# Nanobody design against a glutaredoxin

The target is a glutaredoxin from unclassified Candidatus Omnitrophota.

Target sequence: MPALTLYYRDTCPYCQKVLNHLKQANISVTMKNVETAPANREELITIGGKGQIPCLVIDGKALYESDGIVTWFKKNYKK

Starting nanobody, numbered sequentially along its chain: QVQLQESGGGLVQPGGSLRLSCAASGSISDDDYVGWYRQAPGKQREPVAISLSEDDTRYAEPVKGRFTISRDNAQNKVYLQMNSLKPEDTAVYYCWLLESSSDHLSWGQGTQVTVSS

In silico complex, binder last:
């Protein structure tokens, strides 16, 4: 599996769509909260060019948009 | 489509309180997520609070300890109790509903909250 990091905040409904999918599928990935640790947002901006959340970083490349992220997990994540 | 309508906004002095209500045109399920965003003039919308269930609520850092989200699923209502209001809380407040069954996100029309002397 590639290296996976999810950038998120708890109060974002689109983030919760991704988090709910991960919970239901028993998927565990590295999680970085951008609200409680502002350095995580700076890190995300460096990687993907913007601080938009949710964002899944896959082997260092940013994938934005919650529906695209859920689709990626459904198609590509193997336990 | 579920329609959402906010009410309870208005003009209030700093330190005051307001209670916002959000009425849904359809059922709110126990599994649905509900919440509030706000948008100040010239700024992007920012999250305020989310209720994942009646017992699981989360708040944006600027409002923690001052705002409380609640829901009444039997009445299809969502509330935001806002205490210790500051001028920085001045914004249009929007409620939203994420339906667990369809993943559809619905937004209200907004209610103005103005905190000024």
């Amino acid at each position: 599996m590639p290296a996976l990091t999810l950038y998120y905040r708890d109060t974002c409904p689109y983030c919760q769509k991704v988090l709910n999918h991960l919970k239901q599928a028993n998927i565990s990935v590295t999680m970085k909260n951008v609200e409680t640790a502002p350095a995580n947002r700076e890190e995300l901006i460096t990687i993907g060019g913007k601080g938009q959340i949710p964002c899944l970083v896959i082997d260092g490349k940013a994938l934005y948009e919650s529906d695209g992220i859920v689709t990626w997990f459904k198609k590509n994540y193997k336990k | 489509q579920v329609q959402l309508q906010e009410s309870g906004g208005g003009l209030v002095q700093p330190g005051g309180s307001l209670r916002l209500s959000c009425a849904a045109s359809g059922s709110i399920s126990d599994d649905d997520y509900v919440g509030w965003y706000r948008q100040a003039p010239g700024k992007q919308r920012e999250p305020v609070a989310i209720s994942l269930s009646e017992d699981d609520t989360r708040y944006a850092e600027p409002v923690k300890g001052r705002f409380t989200i609640s829901r009444d699923n039997a009445q299809n209502k969502v509330y935001l109790q806002m205490n210790s209001l500051k001028p920085e809380d001045t914004a249009v407040y929007y409620c939203w509903l994420l339906e667990s069954s369809s993943d559809h996100l619905s937004w209200g029309q907004g209610t103005q909250v103005t905190v000024s002397s």

All structures and binding outcomes here come from computation rather than experiment.

## Variant 1

Problem: How does Y33F/L52I/R58D, in CDR1 and CDR2, compare with the reference (the best design so far, initially the starting nanobody)?

Solution: Predicted affinity decreases. In the reference, binder Y33 and L52 rest against target Q16, and R58 forms a salt bridge with target D10. The variant cannot be placed reliably. An aspartate could repel D10, but no swap is tested alone.

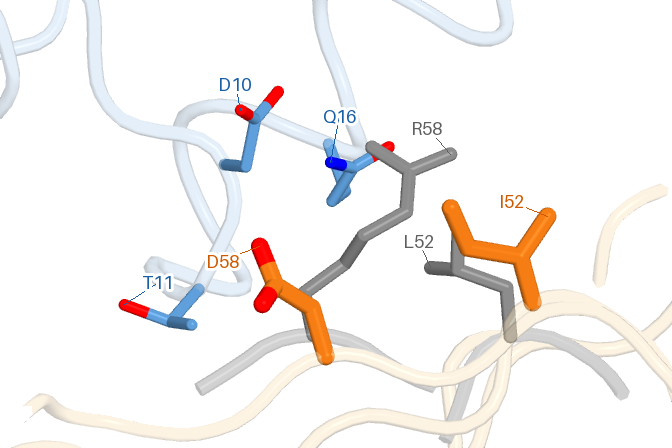
R58D and L52I near target D10, T11 and Q16, with old side chains gray, new ones orange and target residues blue. Only one of the repeated predictions is pictured each time, with dashes for its possible hydrogen bonds; the text counts only contacts that most of the models share.

## Variant 2

Problem: What does Y33W do in CDR1?

Solution: It brings a large predicted loss. Tyrosine lies against Q16 in a target helix, whereas tryptophan leaves the pose uncertain. The larger ring may not fit there.

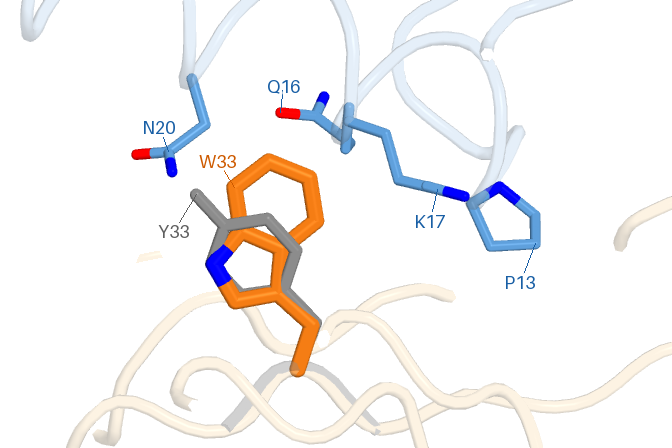
Y33W overlaid on the earlier pose, with target P13, Q16, K17 and N20.

## Variant 3

Problem: How does L52F fare in CDR2?

Solution: Predicted affinity is essentially unchanged, so the reference stays. Phenylalanine keeps leucine's contact with target Q16 and reaches N20. However, the pose shifts, taking binder P47 off target R9 and T11 and bringing binder R58 near the like-charged target K23. These changes may offset one another.

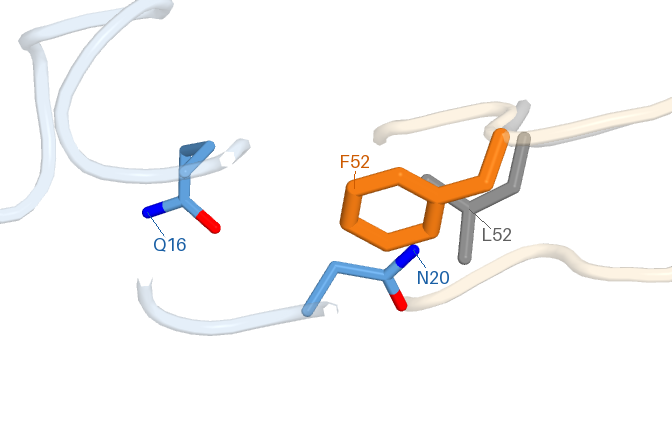
L52F with target Q16 and N20, the old binder overlaid on the new pose.

## Variant 4

Problem: What follows from S29D/V34A/L52T, in CDR1 and CDR2?

Solution: The modelled interface deteriorates, and no dependable pose emerges. Of the three original residues, only L52 steadily touches the target, at Q16. Threonine may be too short there, although V34A could also disturb the nanobody's core.

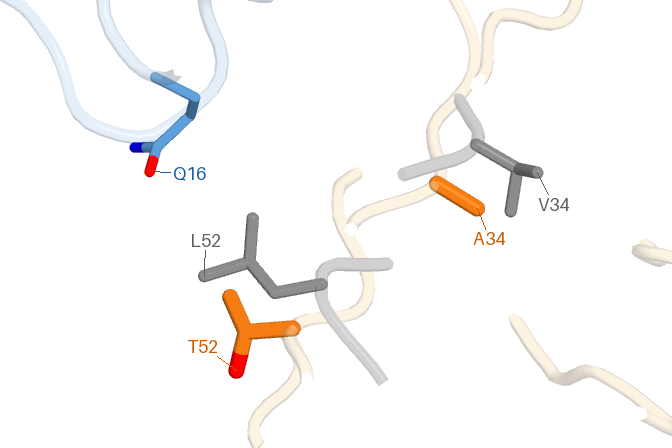
L52T and V34A, shown with target Q16.

## Variant 5

Problem: How does CDR3 respond to L98N/L105F?

Solution: Predicted affinity decreases sharply. In the reference, L98 leans on target K17, and L105 covers target P13 and Y14. The variant's placement is unresolved. Polar asparagine may be a poor partner for lysine's hydrocarbon stem, but the swaps' effects cannot be separated.

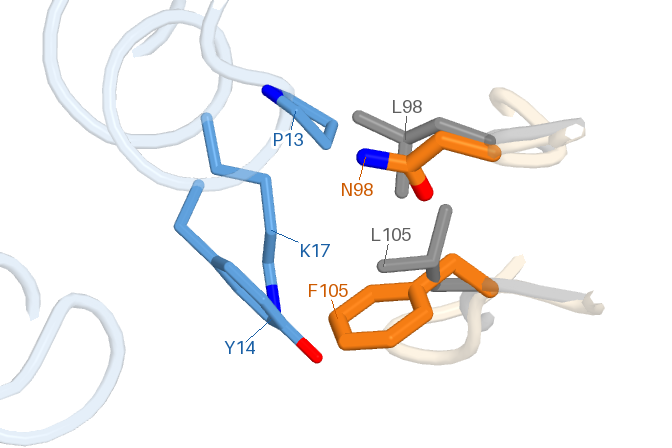
L105F and L98N overlaid on the earlier pose, with target P13, Y14 and K17.

## Variant 6

Problem: What is the effect of I50L/L98P, in CDR2 and CDR3?

Solution: The predicted loss is large, with no trustworthy pose. The swaps replace I50, which touches target T11 and Q16, and L98, which touches target K17. Leucine branches differently from isoleucine and proline constrains the backbone, so either could upset the fit.

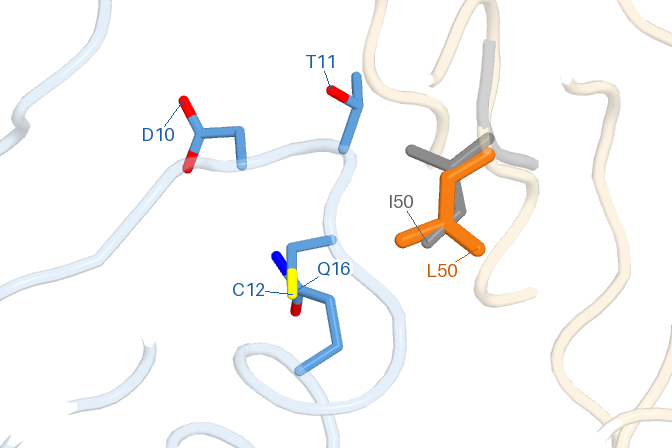
I50L beside target D10, T11, C12 and Q16.

## Variant 7

Problem: What happens with L98Q/L105Y in CDR3?

Solution: The modelled interface deteriorates severely. Both leucines, which meet target P13, Y14 and K17, give way to more polar residues, and the pose becomes uncertain. This patch may prefer nonpolar partners, though L98 has only been changed alongside another residue.

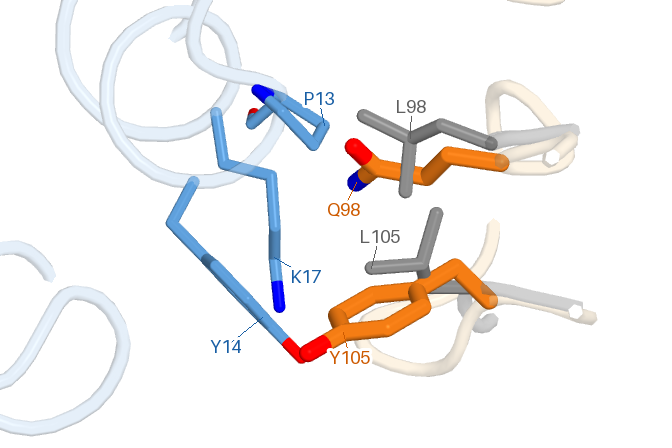
L105Y and L98Q overlaid on the earlier pose, with target P13, Y14 and K17.

## Variant 8

Problem: What does L52M/Y59S do in CDR2?

Solution: Predicted affinity holds about level, and the reference is kept. Methionine only grazes target Q16, where leucine sat more firmly. Position 59 brushes target T11 as either tyrosine or serine, suggesting a peripheral role.

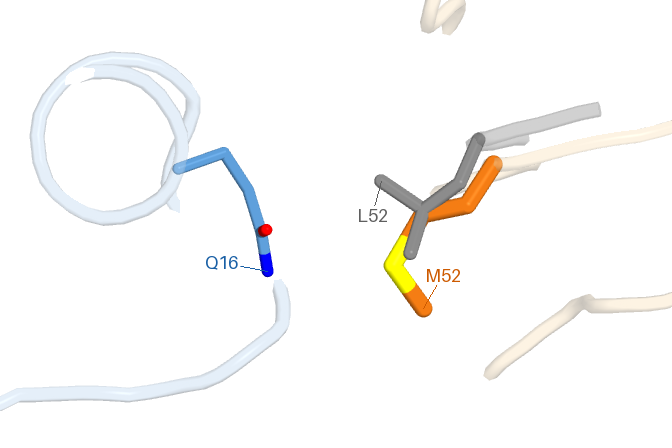
L52M next to target Q16.

## Variant 9

Problem: How does D103N fare in CDR3?

Solution: Predicted affinity increases, and this variant becomes the reference. Aspartate simply lay against target K17. Asparagine keeps that contact, touches target N20, and hydrogen-bonds to both N20 and the K17 backbone. Its amide can donate hydrogen bonds where a carboxylate cannot, which probably explains the gain.

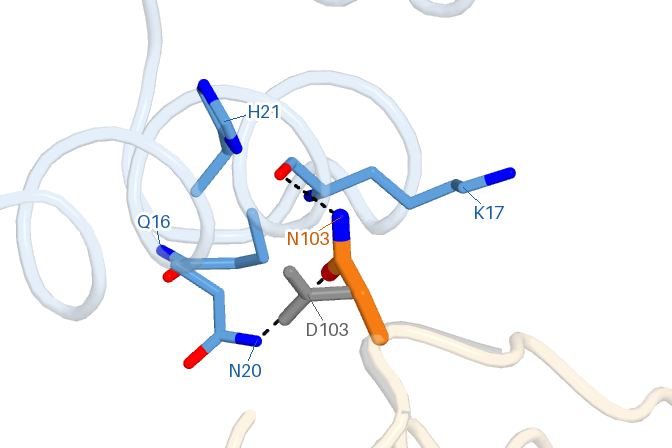
D103N with target Q16, K17, N20 and H21, the old binder overlaid on the new pose.

## Variant 10

Problem: What follows from N103H/L105V in CDR3?

Solution: A large predicted loss follows, and the binder has no reliable placement. Histidine may not reproduce N103's hydrogen bonds to target K17 and N20. Valine may fall short of target P13, Y14 and K17, all of which L105 touches in this reference.

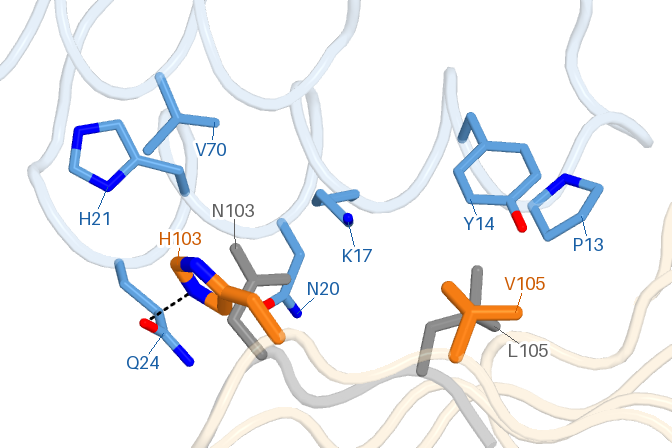
N103H and L105V among target P13, Y14, K17, N20 and H21.

## Variant 11

Problem: What is the effect of Y59K/L105F, in CDR2 and CDR3?

Solution: The modelled interface improves, and both swaps enter the reference. The swapped residues' contacts do not explain why: K59 only skims target T11, and F105 meets target P13 and Y14 more lightly than leucine did. Elsewhere, binder Y33 and I50 reach P13 as Y37 leaves it, and N103 adds a hydrogen bond to target K17. Phenylalanine is evidently acceptable here, which casts suspicion on L98N in variant 5.

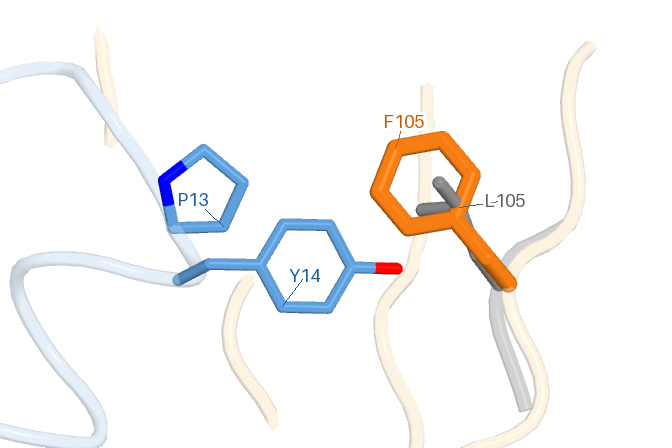
L105F with target P13 and Y14, the old binder overlaid on the new pose.

## Variant 12

Problem: What does L52V do in CDR2?

Solution: Predicted affinity decreases steeply. Valine still touches target Q16, but binder Y33 loses its contact with target P13 and its hydrogen bond to the Q16 backbone. A regained salt bridge from binder R58 to target D10 does not compensate. Branching next to the backbone may suit position 52 poorly, since the isoleucine and threonine variants also lost ground.

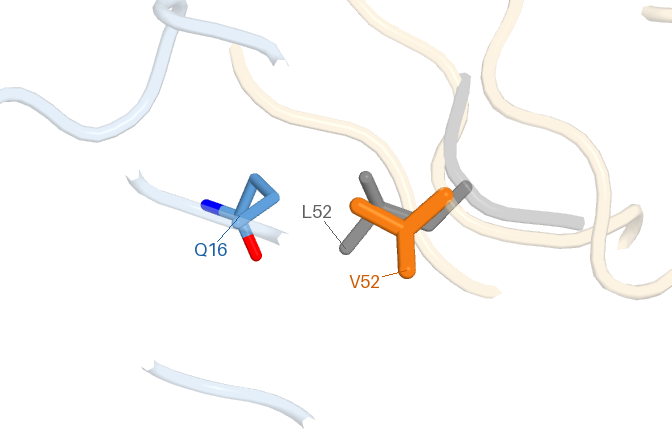
L52V beside target Q16.

## Variant 13

Problem: How does Y33R/R58H/K59Y fare across CDR1 and CDR2?

Solution: It yields a predicted gain, and all three swaps carry forward, restoring Y59. Y33 touched target P13, Q16 and K17 and bonded to the Q16 backbone; the long, hydrogen-donating R33 instead bonds to target Q16 and N20. H58 keeps the contact with target D10, and position 59 remains marginal. As the pose shifts, binder S100 gains a backbone hydrogen bond to N20, while binder E61 leaves target E35. R33 is a plausible contributor, but its effect is not isolated.

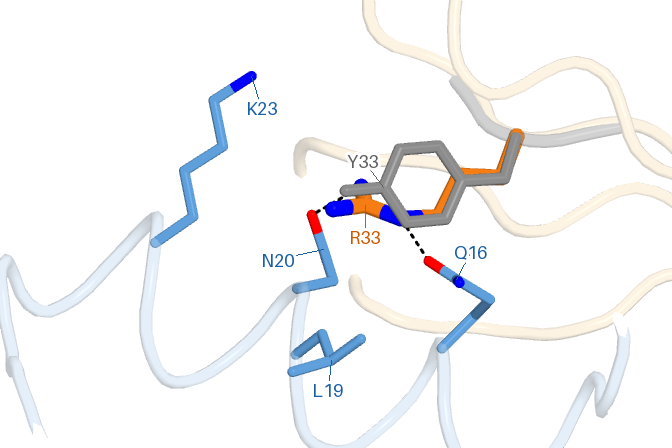
Y33R with target Q16, L19, N20 and K23, the old binder overlaid on the new pose.

## Variant 14

Problem: What happens with R33P in CDR1?

Solution: The modelled interface deteriorates greatly. Arginine's hydrogen bonds to target Q16 and N20 disappear, and proline makes no steady contact. Binder S100 also loses hydrogen bonds to target N20 and Q24. Proline probably lacks the necessary reach and may distort the loop.

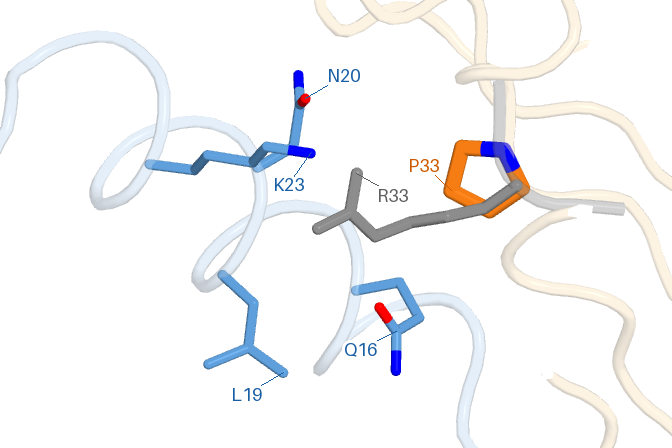
R33P near target Q16, L19, N20 and K23.

## Variant 15

Problem: What is the effect of R33S/H58K/F105I, spanning all three CDRs?

Solution: The result is a predicted loss. K58 still touches target D10, and I105 covers target P13, Y14 and K17 as phenylalanine does in the reference. S33, however, loses arginine's hold on target Q16 and N20, and binder N103 loses a hydrogen bond to K17. The short serine is the likeliest cause, though it is not tested alone.

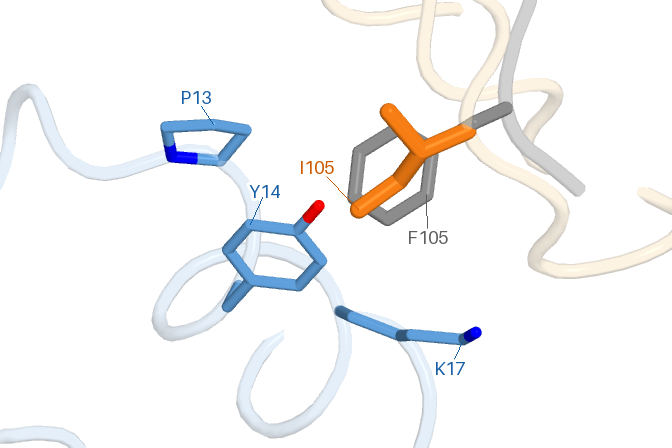
F105I against target P13, Y14 and K17.

## Variant 16

Problem: What follows from R33I/L52Y/N103T, with one swap in each CDR?

Solution: Predicted affinity decreases sharply, leaving the pose undetermined. The swaps replace R33 and N103, which hydrogen-bond to target Q16, K17 and N20, along with L52, which rests on Q16. Isoleucine's side chain cannot form such bonds and threonine may be too short, but the blame cannot be divided.

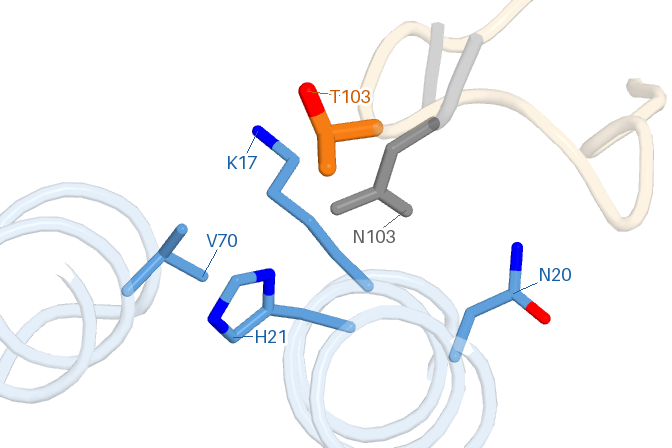
N103T near target K17, N20, H21 and V70.

## What this target wants

The best design is variant 13, which differs from the start by Y33R/R58H/D103N/L105F. It shows a large predicted gain overall and a confidently modelled interface.

Final sequence: QVQLQESGGGLVQPGGSLRLSCAASGSISDDDRVGWYRQAPGKQREPVAISLSEDDTHYAEPVKGRFTISRDNAQNKVYLQMNSLKPEDTAVYYCWLLESSSNHFSWGQGTQVTVSS

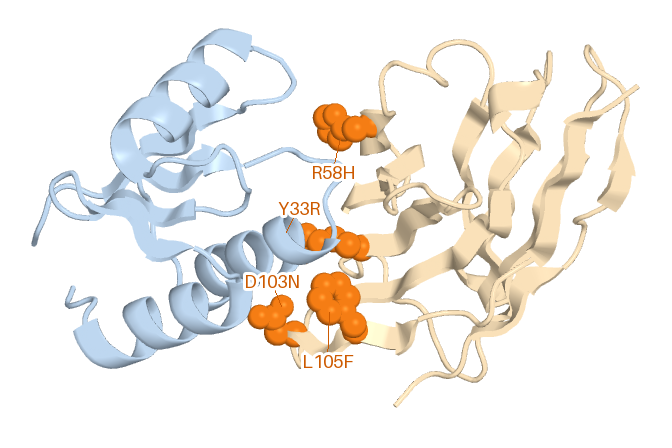
The final complex, with the target pale blue, the binder pale orange and side chains that differ from the start as orange spheres.

The predictions favor hydrogen-bond donors facing the target helix that carries Q16, K17, N20 and Q24. Binder R33 supplies a long polar side chain and N103 a neutral amide, supported by S100.

Nonpolar residues are favored around them: binder W96, F105 and W107 over the target P13/Y14 patch, L98 against target Q16 and K17, and I50 against target T11 and Q16. Position 52 accepts leucine, phenylalanine or methionine. Binder P47 and H58 meet the target loop at R9–T11, where a salt bridge to D10 appears dispensable.

The predictions argue against tryptophan or proline at binder position 33, valine at 52 and aspartate at 103. Evidence from combined swaps also counts, less firmly, against serine or isoleucine at 33, aspartate at 58, polar residues or proline at 98, and histidine or threonine at 103.